# Nanobody Recognition of the Thiamine Biosynthesis Protein ThiS

## The target and its site

The target is ThiS from Polyangiaceae, a small sulfur-carrier protein of thiamine biosynthesis; the sequence used may be one domain of it. The binder is a nanobody of 120 residues. Every structure and every outcome below is computed, and nothing has been measured. Residues are numbered sequentially along each chain as shown.

Target sequence: MVVIELYGVARLRAGHDHVEVEASSLGEAIQALGARCPALSPHVVEGPRLSPSYLVAVNGRHLTADPDTPLAEGDVVVLLSADAGG

Starting nanobody: EVQLVESGGGLVQPGGSLRLSCTTSTSLSSINRIGWYRQAPGKQRELVASIIDTGSTHYADSMKGRFTISRDNARNTVFLEMNNLTTEDTAVYYCNAATVRGEQLLGMYWGQGTQVTVSS

In silico complex, binder last:
């Protein structure tokens, strides 16, 4: 299982502070997130891709939006806004 | 800036227990996420447990039922209670903190780590 932590608008739209999904890549995780939380589409997620305004941090590592990013069991994906930059 | 200090590591026999502490330099209520990670020699750092600002917790599957994460805001401390330890739990344990504003990451901070050694 992979945990997706949500903050801000994504948390409000989803109605959850986190969601657990089965995934081995970021794209799979994002697709499962959209299926679990339809209100996130298309503003936050669309299929296996994040909207351009969003990035993730995986296990405290560098920010990415690449759907091919490998994920392992127990990873935590933190969904963050890209547009504030800092 | 957030500084994190881990403590409570040491040598323990298999089947034993330890309680790790992560003390923060700022109010714990201003920190949106605290995670415990570990790194054994020759392995990548892996998540052990996390707790977020709403109080929700998450545990890696191999830690479920054995480890408990909790927070004490009055002492600015997050705890990791580890029970029924095995030699495979031997690692340096790190505390990690994240602060956000809305959805924007403001900072990500790591402690120096505390060694846990499980050996008969």
């Amino acid at each position: 299982m992979v945990v997706i932590e949500l903050y801000g608008v994504a948390r409000l739209r989803a109605g959850h502070d986190h969601v657990e999904v089965e995934a081995s890549s970021l794209g799979e995780a994002i697709q499962a997130l959209g299926a679990r939380c339809p209100a996130l589409s298309p503003h936050v997620v669309e299929g296996p891709r994040l909207s351009p305004s969003y990035l993730v941090a995986v296990n405290g590592r560098h920010l990415t939006a690449d759907p091919d990013t490998p994920l392992a069991e127990g990873d935590v994906v933190v969904l963050l806004s890209a547009d504030a930059g800092g | 800036e957030v500084q994190l200090v881990e403590s409570g590591g040491g040598l323990v026999q298999p089947g034993g227990s330890l309680r790790l502490s992560c003390t923060t330099s700022t109010s714990l209520s201003s920190i949106n996420r605290i995670g415990w990670y570990r790194q054994a020699p020759g392995k990548q750092r892996e998540l052990v447990a996390s707790i977020i600002d709403t109080g929700s917790t998450h545990y890696a599957d191999s830690m479920k039922g054995r480890f408990t994460i909790s927070r004490d805001n009055a002492r600015n401390t997050v705890f990791l209670e580890m029970n029924n330890l095995t030699t495979e739990d031997t690692a340096v344990y790190y505390c990690n903190a994240a602060t956000v504003r809305g959805e924007q990451l403001l900072g990500m901070y790591w402690g120096q780590g505390t060694q846990v050694t499980v050996s008969s």

The site on ThiS is mixed. Glu5 and Asp17 carry negative charge and Arg11 positive charge, while Val76, Val78, Leu79 and Leu80 offer a greasy strand surface near Tyr7 and Tyr54. In the starting model, the nanobody's CDR1 and CDR2 face mainly the charged residues, and its CDR3 lies along the greasy ones.

## CDR3 against the leucine strand

The first mutant carries Glu103 to Met, in CDR3. Its predicted affinity rises by a large margin, and it becomes the baseline. Glu103 hydrogen-bonds to Tyr54 and to the backbone of Val9 and Ala10 on the target. Met103 gives these up but nestles against Gly8, Ala10, Tyr54, Leu79 and Leu80, and the backbone pairing with Ser81 survives. An uncharged, greasy side chain probably suits the two leucines better than a carboxylate does.

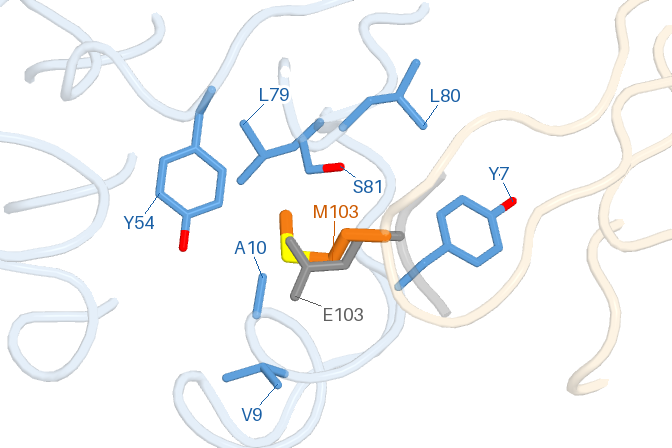
Close-up of Glu103 to Met, with the old side chain in gray, the new one in orange and target residues including Tyr54, Leu79 and Leu80 in blue. Throughout, dashed lines are the polar contacts of just the one model drawn; the text follows the consensus of the predictions, so the two can differ.

## CDR1 and CDR2 at the charged patch

The next mutant combines Arg33 to His in CDR1 with Ile52 to Asn in CDR2. Predicted binding is weaker, so the baseline stands. Arg33 forms a salt bridge with the target's Glu5, and Ile52 rests on Glu5 and Asp17; both replacements make only marginal contact. A new hydrogen bond from the backbone of Asn32 to Tyr7 does not make up for this. Loss of the salt bridge is a likely contributor, though the pair cannot be separated.

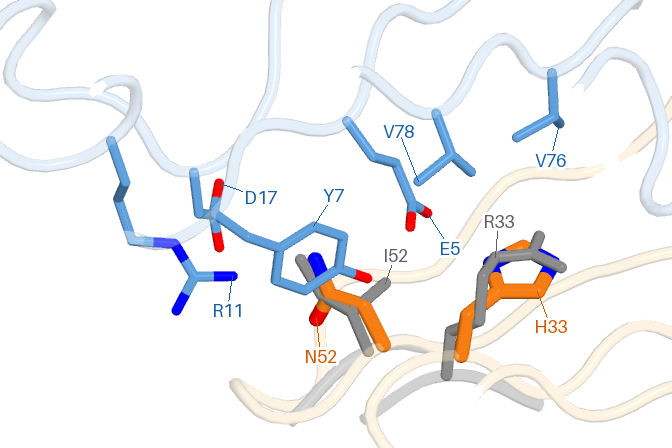
Close-up of Arg33 to His and Ile52 to Asn, with target residues including Glu5, Asp17 and Val76.

Thr54 to Lys, in CDR2, makes predicted affinity fall sharply, and the mutant is dropped. Thr54 hydrogen-bonds to Asp17 and sits snugly against it. Lys54 only grazes Asp17 and Arg11. Its charge could in principle attract Asp17, but the nearby positive Arg11 may work against it.

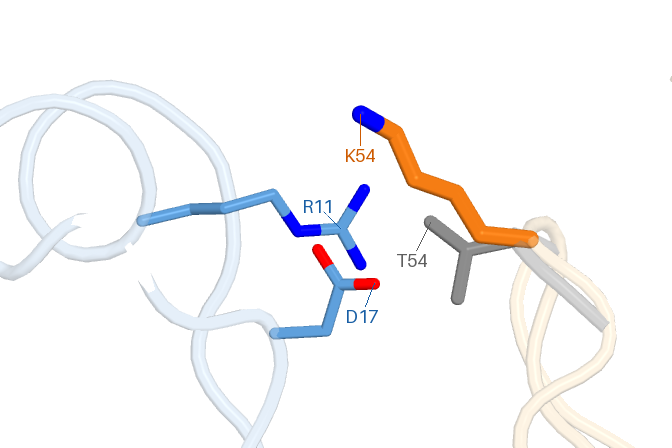
Close-up of Thr54 to Lys, with target residues Arg11 and Asp17.

Another mutant pairs His58 to Tyr in CDR2 with Ala98 to Met in CDR3. Predicted binding is stronger, and both replacements enter the baseline. His58 touches Val3 and hydrogen-bonds to Glu20, whereas Tyr58 reaches Val3, Glu5 and His18 and hydrogen-bonds to Glu5. Ala98 has no steady contact, while Met98 covers Val78. A backbone hydrogen bond between Gly102 and the target's Gly8 disappears. Larger side chains probably bury more surface here, but the gain cannot be assigned to either one.

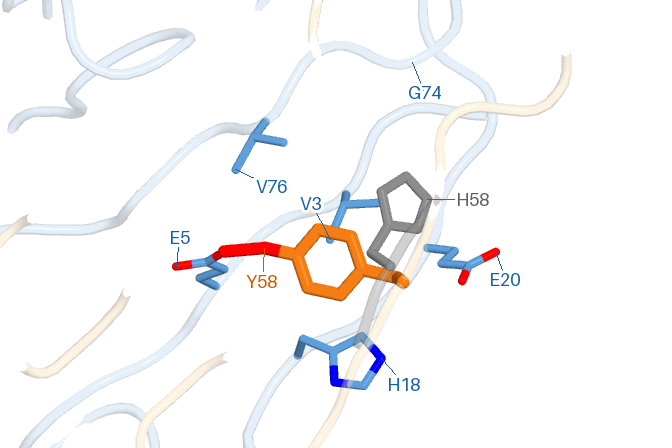
Close-up of His58 to Tyr, with target residues including Val3, Glu5, His18 and Glu20.

With Asp53 to Leu, also in CDR2, predicted affinity falls by a wide margin and the baseline is kept. Asp53 forms a salt bridge with Arg11 of the target; Leu53 finds no steady partner. Tyr58 also loses its contacts with Glu5. An uncharged side chain cannot replace the attraction to Arg11, which probably accounts for part of the drop.

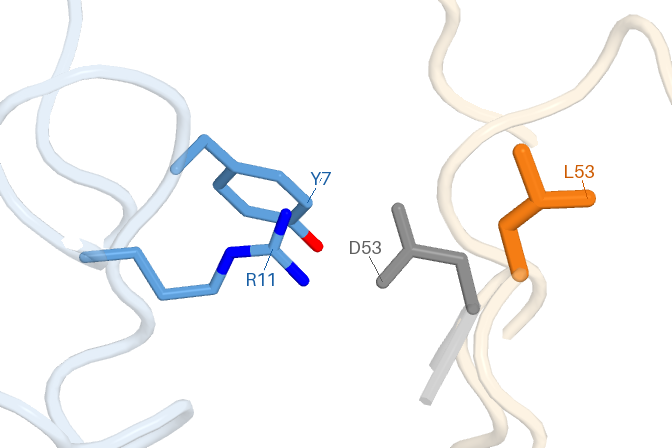
Close-up of Asp53 to Leu, with target residues Tyr7 and Arg11.

## CDR3 along the greasy strand

Met98 to Asp tests the CDR3 residue facing Val78. The mutant is predicted to bind far more weakly and is not carried forward. Met98 lies against Val78, but for Asp98 the model offers no trustworthy placement, so its contacts cannot be read. A negative charge beside a valine is a plausible cause.

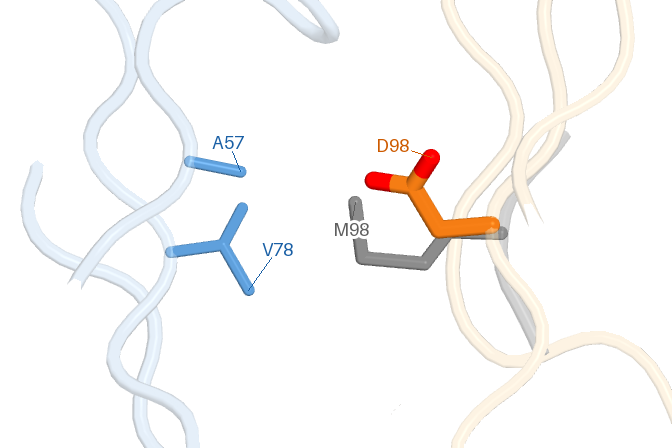
Close-up of Met98 to Asp, with target residues Ala57 and Val78.

A double mutant joins Thr54 to Ser in CDR2 with Leu105 to Lys in CDR3. Predicted affinity drops steeply, and the baseline is unchanged. Thr54 loses its hydrogen bond to Asp17 on becoming Ser, and Leu105 loses its hold on Leu63 and Leu80 on becoming Lys. The whole pose shifts, and Met103 gives up Gly8 and Ala10. A charged lysine is a poor match for two leucines, yet the share of each replacement stays unknown.

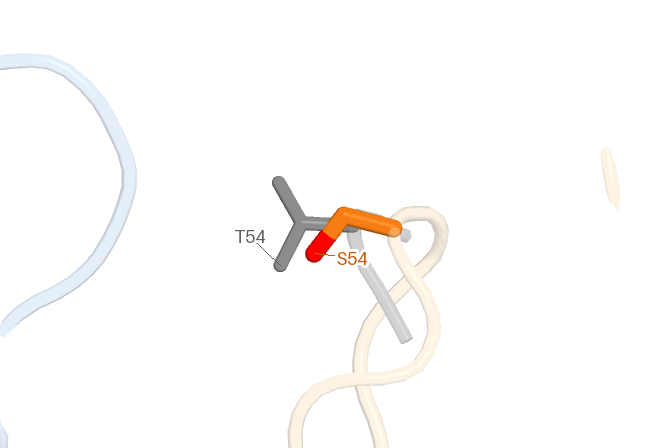
Close-up of Thr54 to Ser, with the old binder laid onto the new pose and no target residue close enough to be drawn.

Val100 to Leu, in CDR3, gives stronger predicted binding and becomes part of the baseline. Val100 touches Tyr7 alone; Leu100 touches both Tyr7 and Leu80, and Met98 now reaches Leu80 too. Trp110 loses its contact with Gly60. The slightly larger greasy side chain probably fills the space beside Leu80 better.

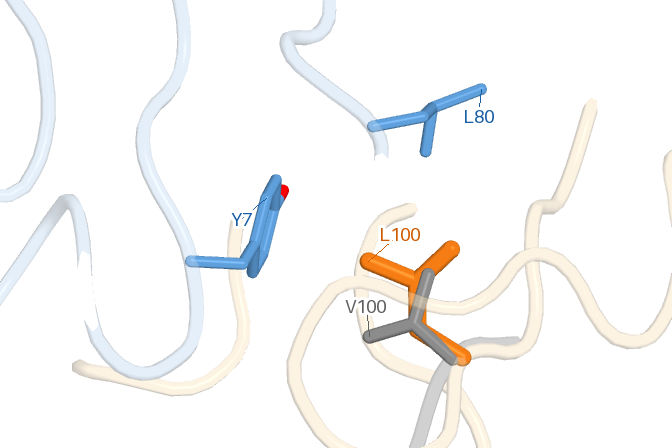
Close-up of Val100 to Leu, with target residues Tyr7 and Leu80.

Leu105 to His, this time on its own, is predicted to weaken binding severely, so the baseline remains. Leu105 sits against the target's Leu63 and Leu80, while His105 has no steady contact. The pose shifts again: Tyr58 loses Glu5, although Met98 gains Tyr7. A more polar ring is probably a poor substitute for leucine in this greasy spot.

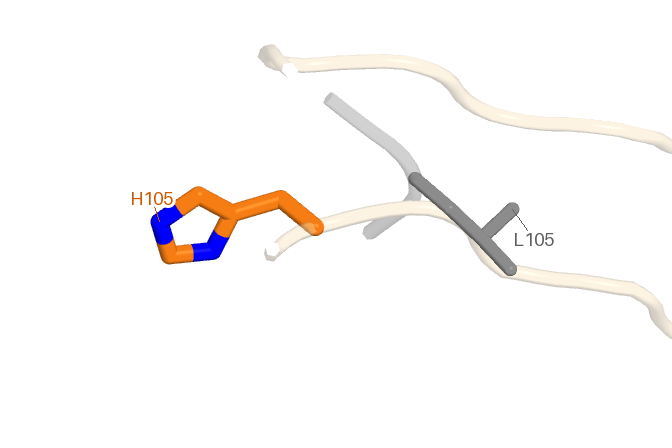
Close-up of Leu105 to His, with the old binder laid onto the new pose and no target residue close enough to be drawn.

## CDR1 and its CDR2 neighbor

Arg33 to Tyr returns to CDR1. Predicted binding is weaker, and the baseline stands. The salt bridge with Glu5 is gone, and Tyr33 lies against Val76 instead. Asn32 gains a backbone hydrogen bond to Tyr7, but Tyr58 loses its contacts with Glu5 and His18. An uncharged ring cannot restore the charge pairing, which probably matters here.

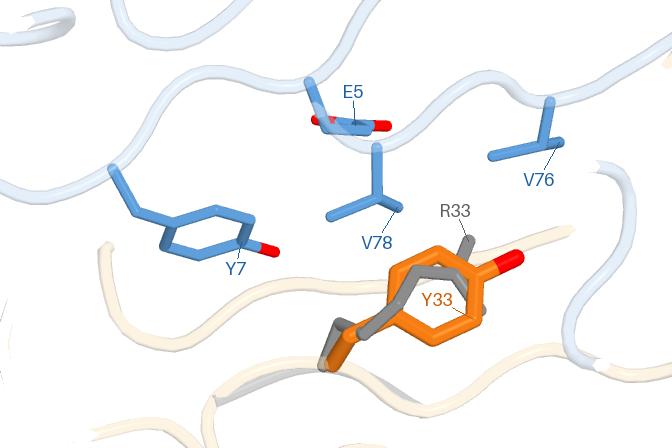
Close-up of Arg33 to Tyr, with target residues Glu5, Tyr7, Val76 and Val78.

The next mutant brings together Asn32 to Tyr in CDR1 and Tyr58 to Phe in CDR2. Predicted affinity falls heavily, and neither replacement is kept. Asn32 touches Tyr7, and Tyr58 hydrogen-bonds to Glu5 while resting on Val3, Glu5 and His18. The mutant's pose is too uncertain to show what replaces these contacts. Phe58 lacks the hydroxyl group of tyrosine and so cannot keep that hydrogen bond, but Tyr32 may be equally to blame.

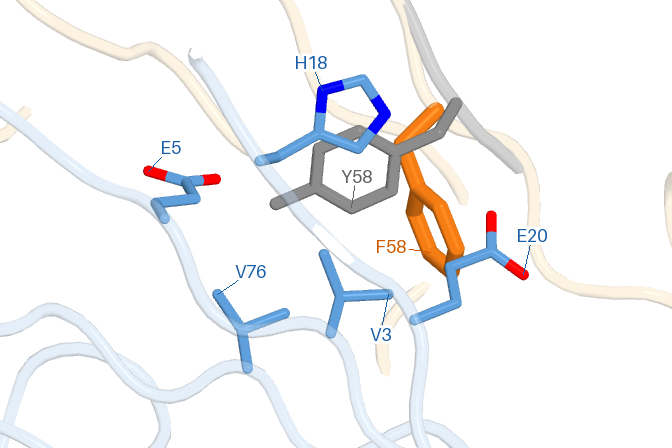
Close-up of Tyr58 to Phe, with the mutant laid onto the earlier pose and target residues including Val3, Glu5 and His18.

## Returning to each loop

In CDR3, Leu100 to Lys is combined with Leu105 to Glu. The mutant is predicted to bind far less well, and the baseline holds. The two leucines cover Tyr7, Leu63 and Leu80 of the target; neither charged replacement has a reliable modelled position. Charge placed against this greasy surface probably costs binding, though the two effects cannot be told apart.

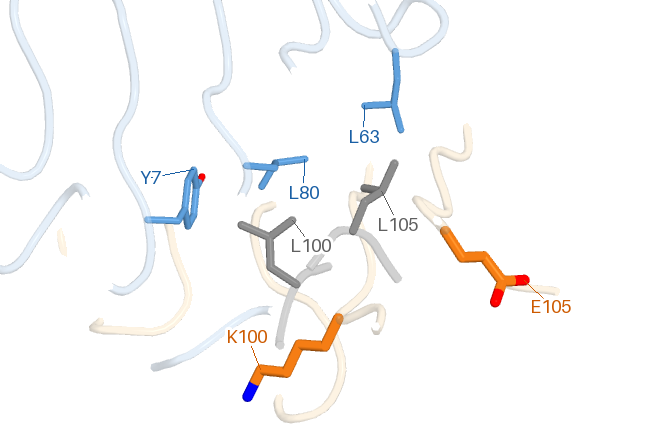
Close-up of Leu100 to Lys and Leu105 to Glu, with target residues Tyr7, Leu63 and Leu80.

Arg33 to Lys keeps the positive charge in CDR1, yet predicted binding is weaker and the baseline stays. Lys33 retains the salt bridge with Glu5 and adds contact with Val78. Elsewhere, Met98 loses Leu80 and Leu105 loses Leu63, while Met103 gains a backbone hydrogen bond to Ser81. These contacts do not clearly explain the result; charge alone is evidently not enough.

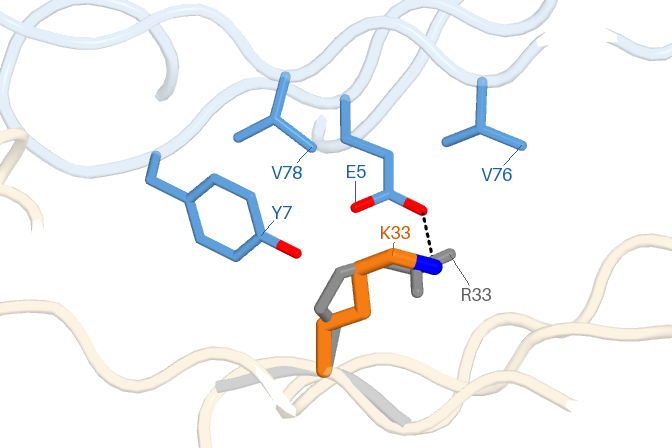
Close-up of Arg33 to Lys, with target residues Glu5, Tyr7, Val76 and Val78.

Gly102 to Thr and Leu105 to Val change CDR3 together. Predicted affinity falls by a large amount, and the mutant is set aside. Gly102 lies loosely near Tyr7 and Gly8, and Thr102 loses even that. Val105 keeps Leu80 but not Leu63, as might be expected of a smaller side chain. Tyr58 also loses Glu5 and His18, while Ser50 gains a hydrogen bond to Glu5. The pair leaves the main cause open.

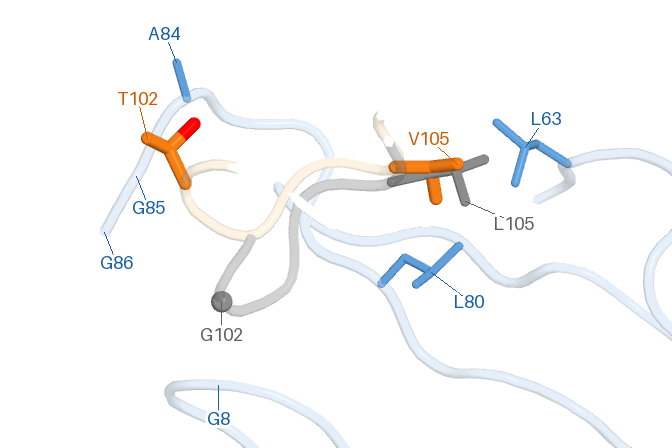
Close-up of Gly102 to Thr and Leu105 to Val, with target residues including Gly8, Leu63 and Leu80.

Ile52 to Leu, in CDR2, strengthens predicted binding and becomes the baseline. Ile52 touches only Asp17, whereas Leu52 spans Glu5, Asp17 and His18. Arg33 also gains Tyr7, and Tyr37 a hydrogen bond to Asn59, at the cost of the contact between Met98 and Leu80. The two side chains are equally greasy in kind, so the difference probably lies in shape.

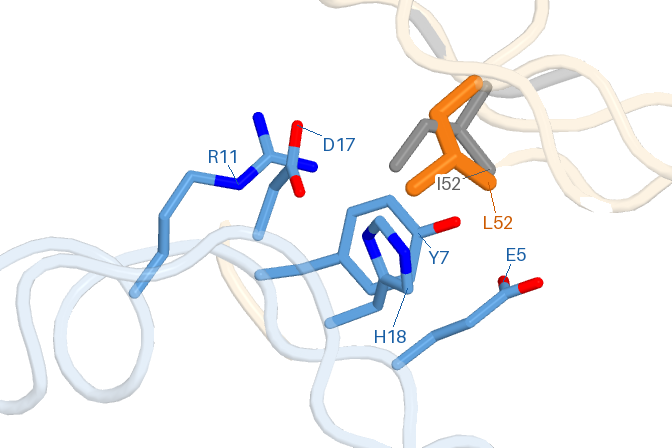
Close-up of Ile52 to Leu, with target residues including Glu5, Asp17 and His18.

Gln104 to His, in CDR3, leaves predicted affinity essentially unchanged, and the baseline is retained. Both side chains make only slight contact with Ser81 and Asp83, which fits the flat result.

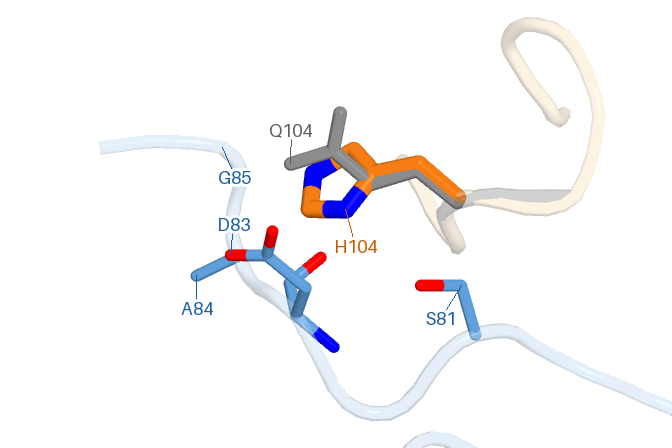
Close-up of Gln104 to His, with target residues Ser81, Asp83, Ala84 and Gly85.

Arg33 to Leu, in CDR1, is predicted to weaken binding greatly and is rejected. Leu33 still touches Glu5 but loses the salt bridge and Tyr7. Tyr37 and Tyr58 lose their hydrogen bonds to Asn59 and Glu5, and Leu52 leaves His18. A greasy side chain leaves the charge of Glu5 unanswered, a probable part of the loss.

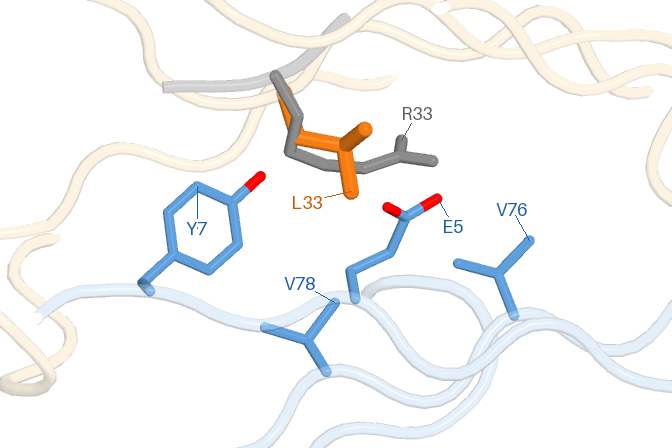
Close-up of Arg33 to Leu, with target residues Glu5, Tyr7, Val76 and Val78.

Ser56 to Thr, in CDR2, makes no real difference to predicted binding, and the baseline is not replaced. Both residues hydrogen-bond to Asp17. Thr56 adds a closer fit against Asp17, while Leu52 loses His18, and these small changes may offset each other.

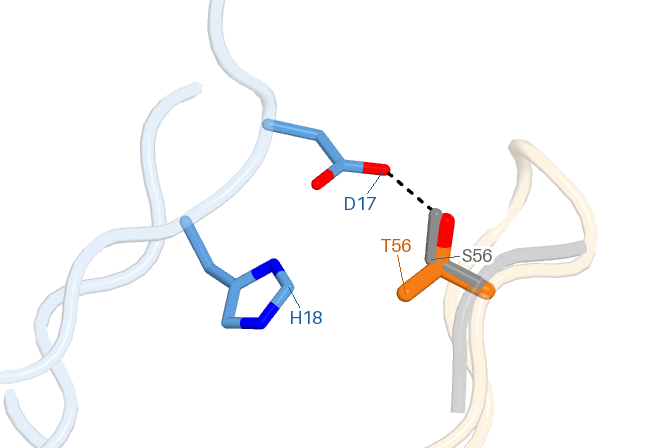
Close-up of Ser56 to Thr, with target residues Asp17 and His18.

The overall best design is therefore the baseline carrying Leu52, Tyr58, Met98, Leu100 and Met103. It is predicted to bind far more strongly than the starting nanobody.

Final nanobody: EVQLVESGGGLVQPGGSLRLSCTTSTSLSSINRIGWYRQAPGKQRELVASILDTGSTYYADSMKGRFTISRDNARNTVFLEMNNLTTEDTAVYYCNAMTLRGMQLLGMYWGQGTQVTVSS

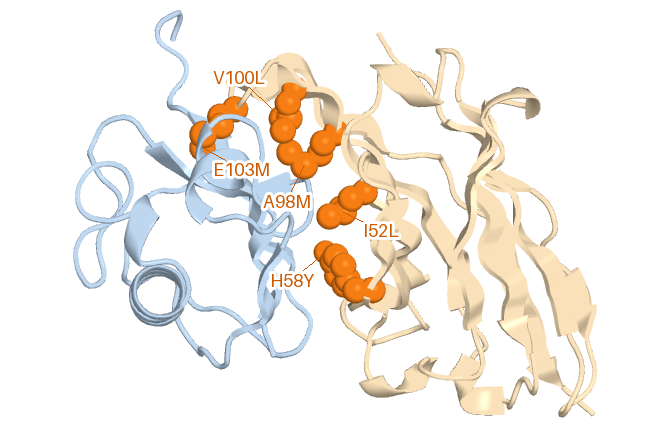
The whole final complex, with the target in pale blue, the binder in pale orange and the side chains that differ from the start as orange spheres.

## What this target wants from a binder

The predictions favor a binder that meets the charged patch with matched partners and the leucine strand with greasy ones. At position 33, arginine facing Glu5 outperforms lysine, tyrosine and leucine, so both the charge and the particular side chain seem to matter. Asp53 facing Arg11 should stay acidic rather than become leucine. Thr54 suits Asp17 better than lysine does; serine was tried only alongside another replacement. Position 56 accepts serine or threonine.

Leucine at 52 is favored over isoleucine. Tyrosine at 58 looks useful for reaching Glu5 and His18, but it was never tested alone.

In CDR3, methionine at 103 and leucine at 100 are favored against Leu80 and its neighbors. Met98 is much preferred to aspartate, though its advantage over alanine is unproven. Leu105 should stay: histidine alone is costly, and the mutants with lysine, glutamate or valine there also fare badly, each with a second replacement. Position 104 appears tolerant. Above all, the predictions advise against placing charged side chains on the greasy strand or giving up the charge pairs with Glu5 and Arg11.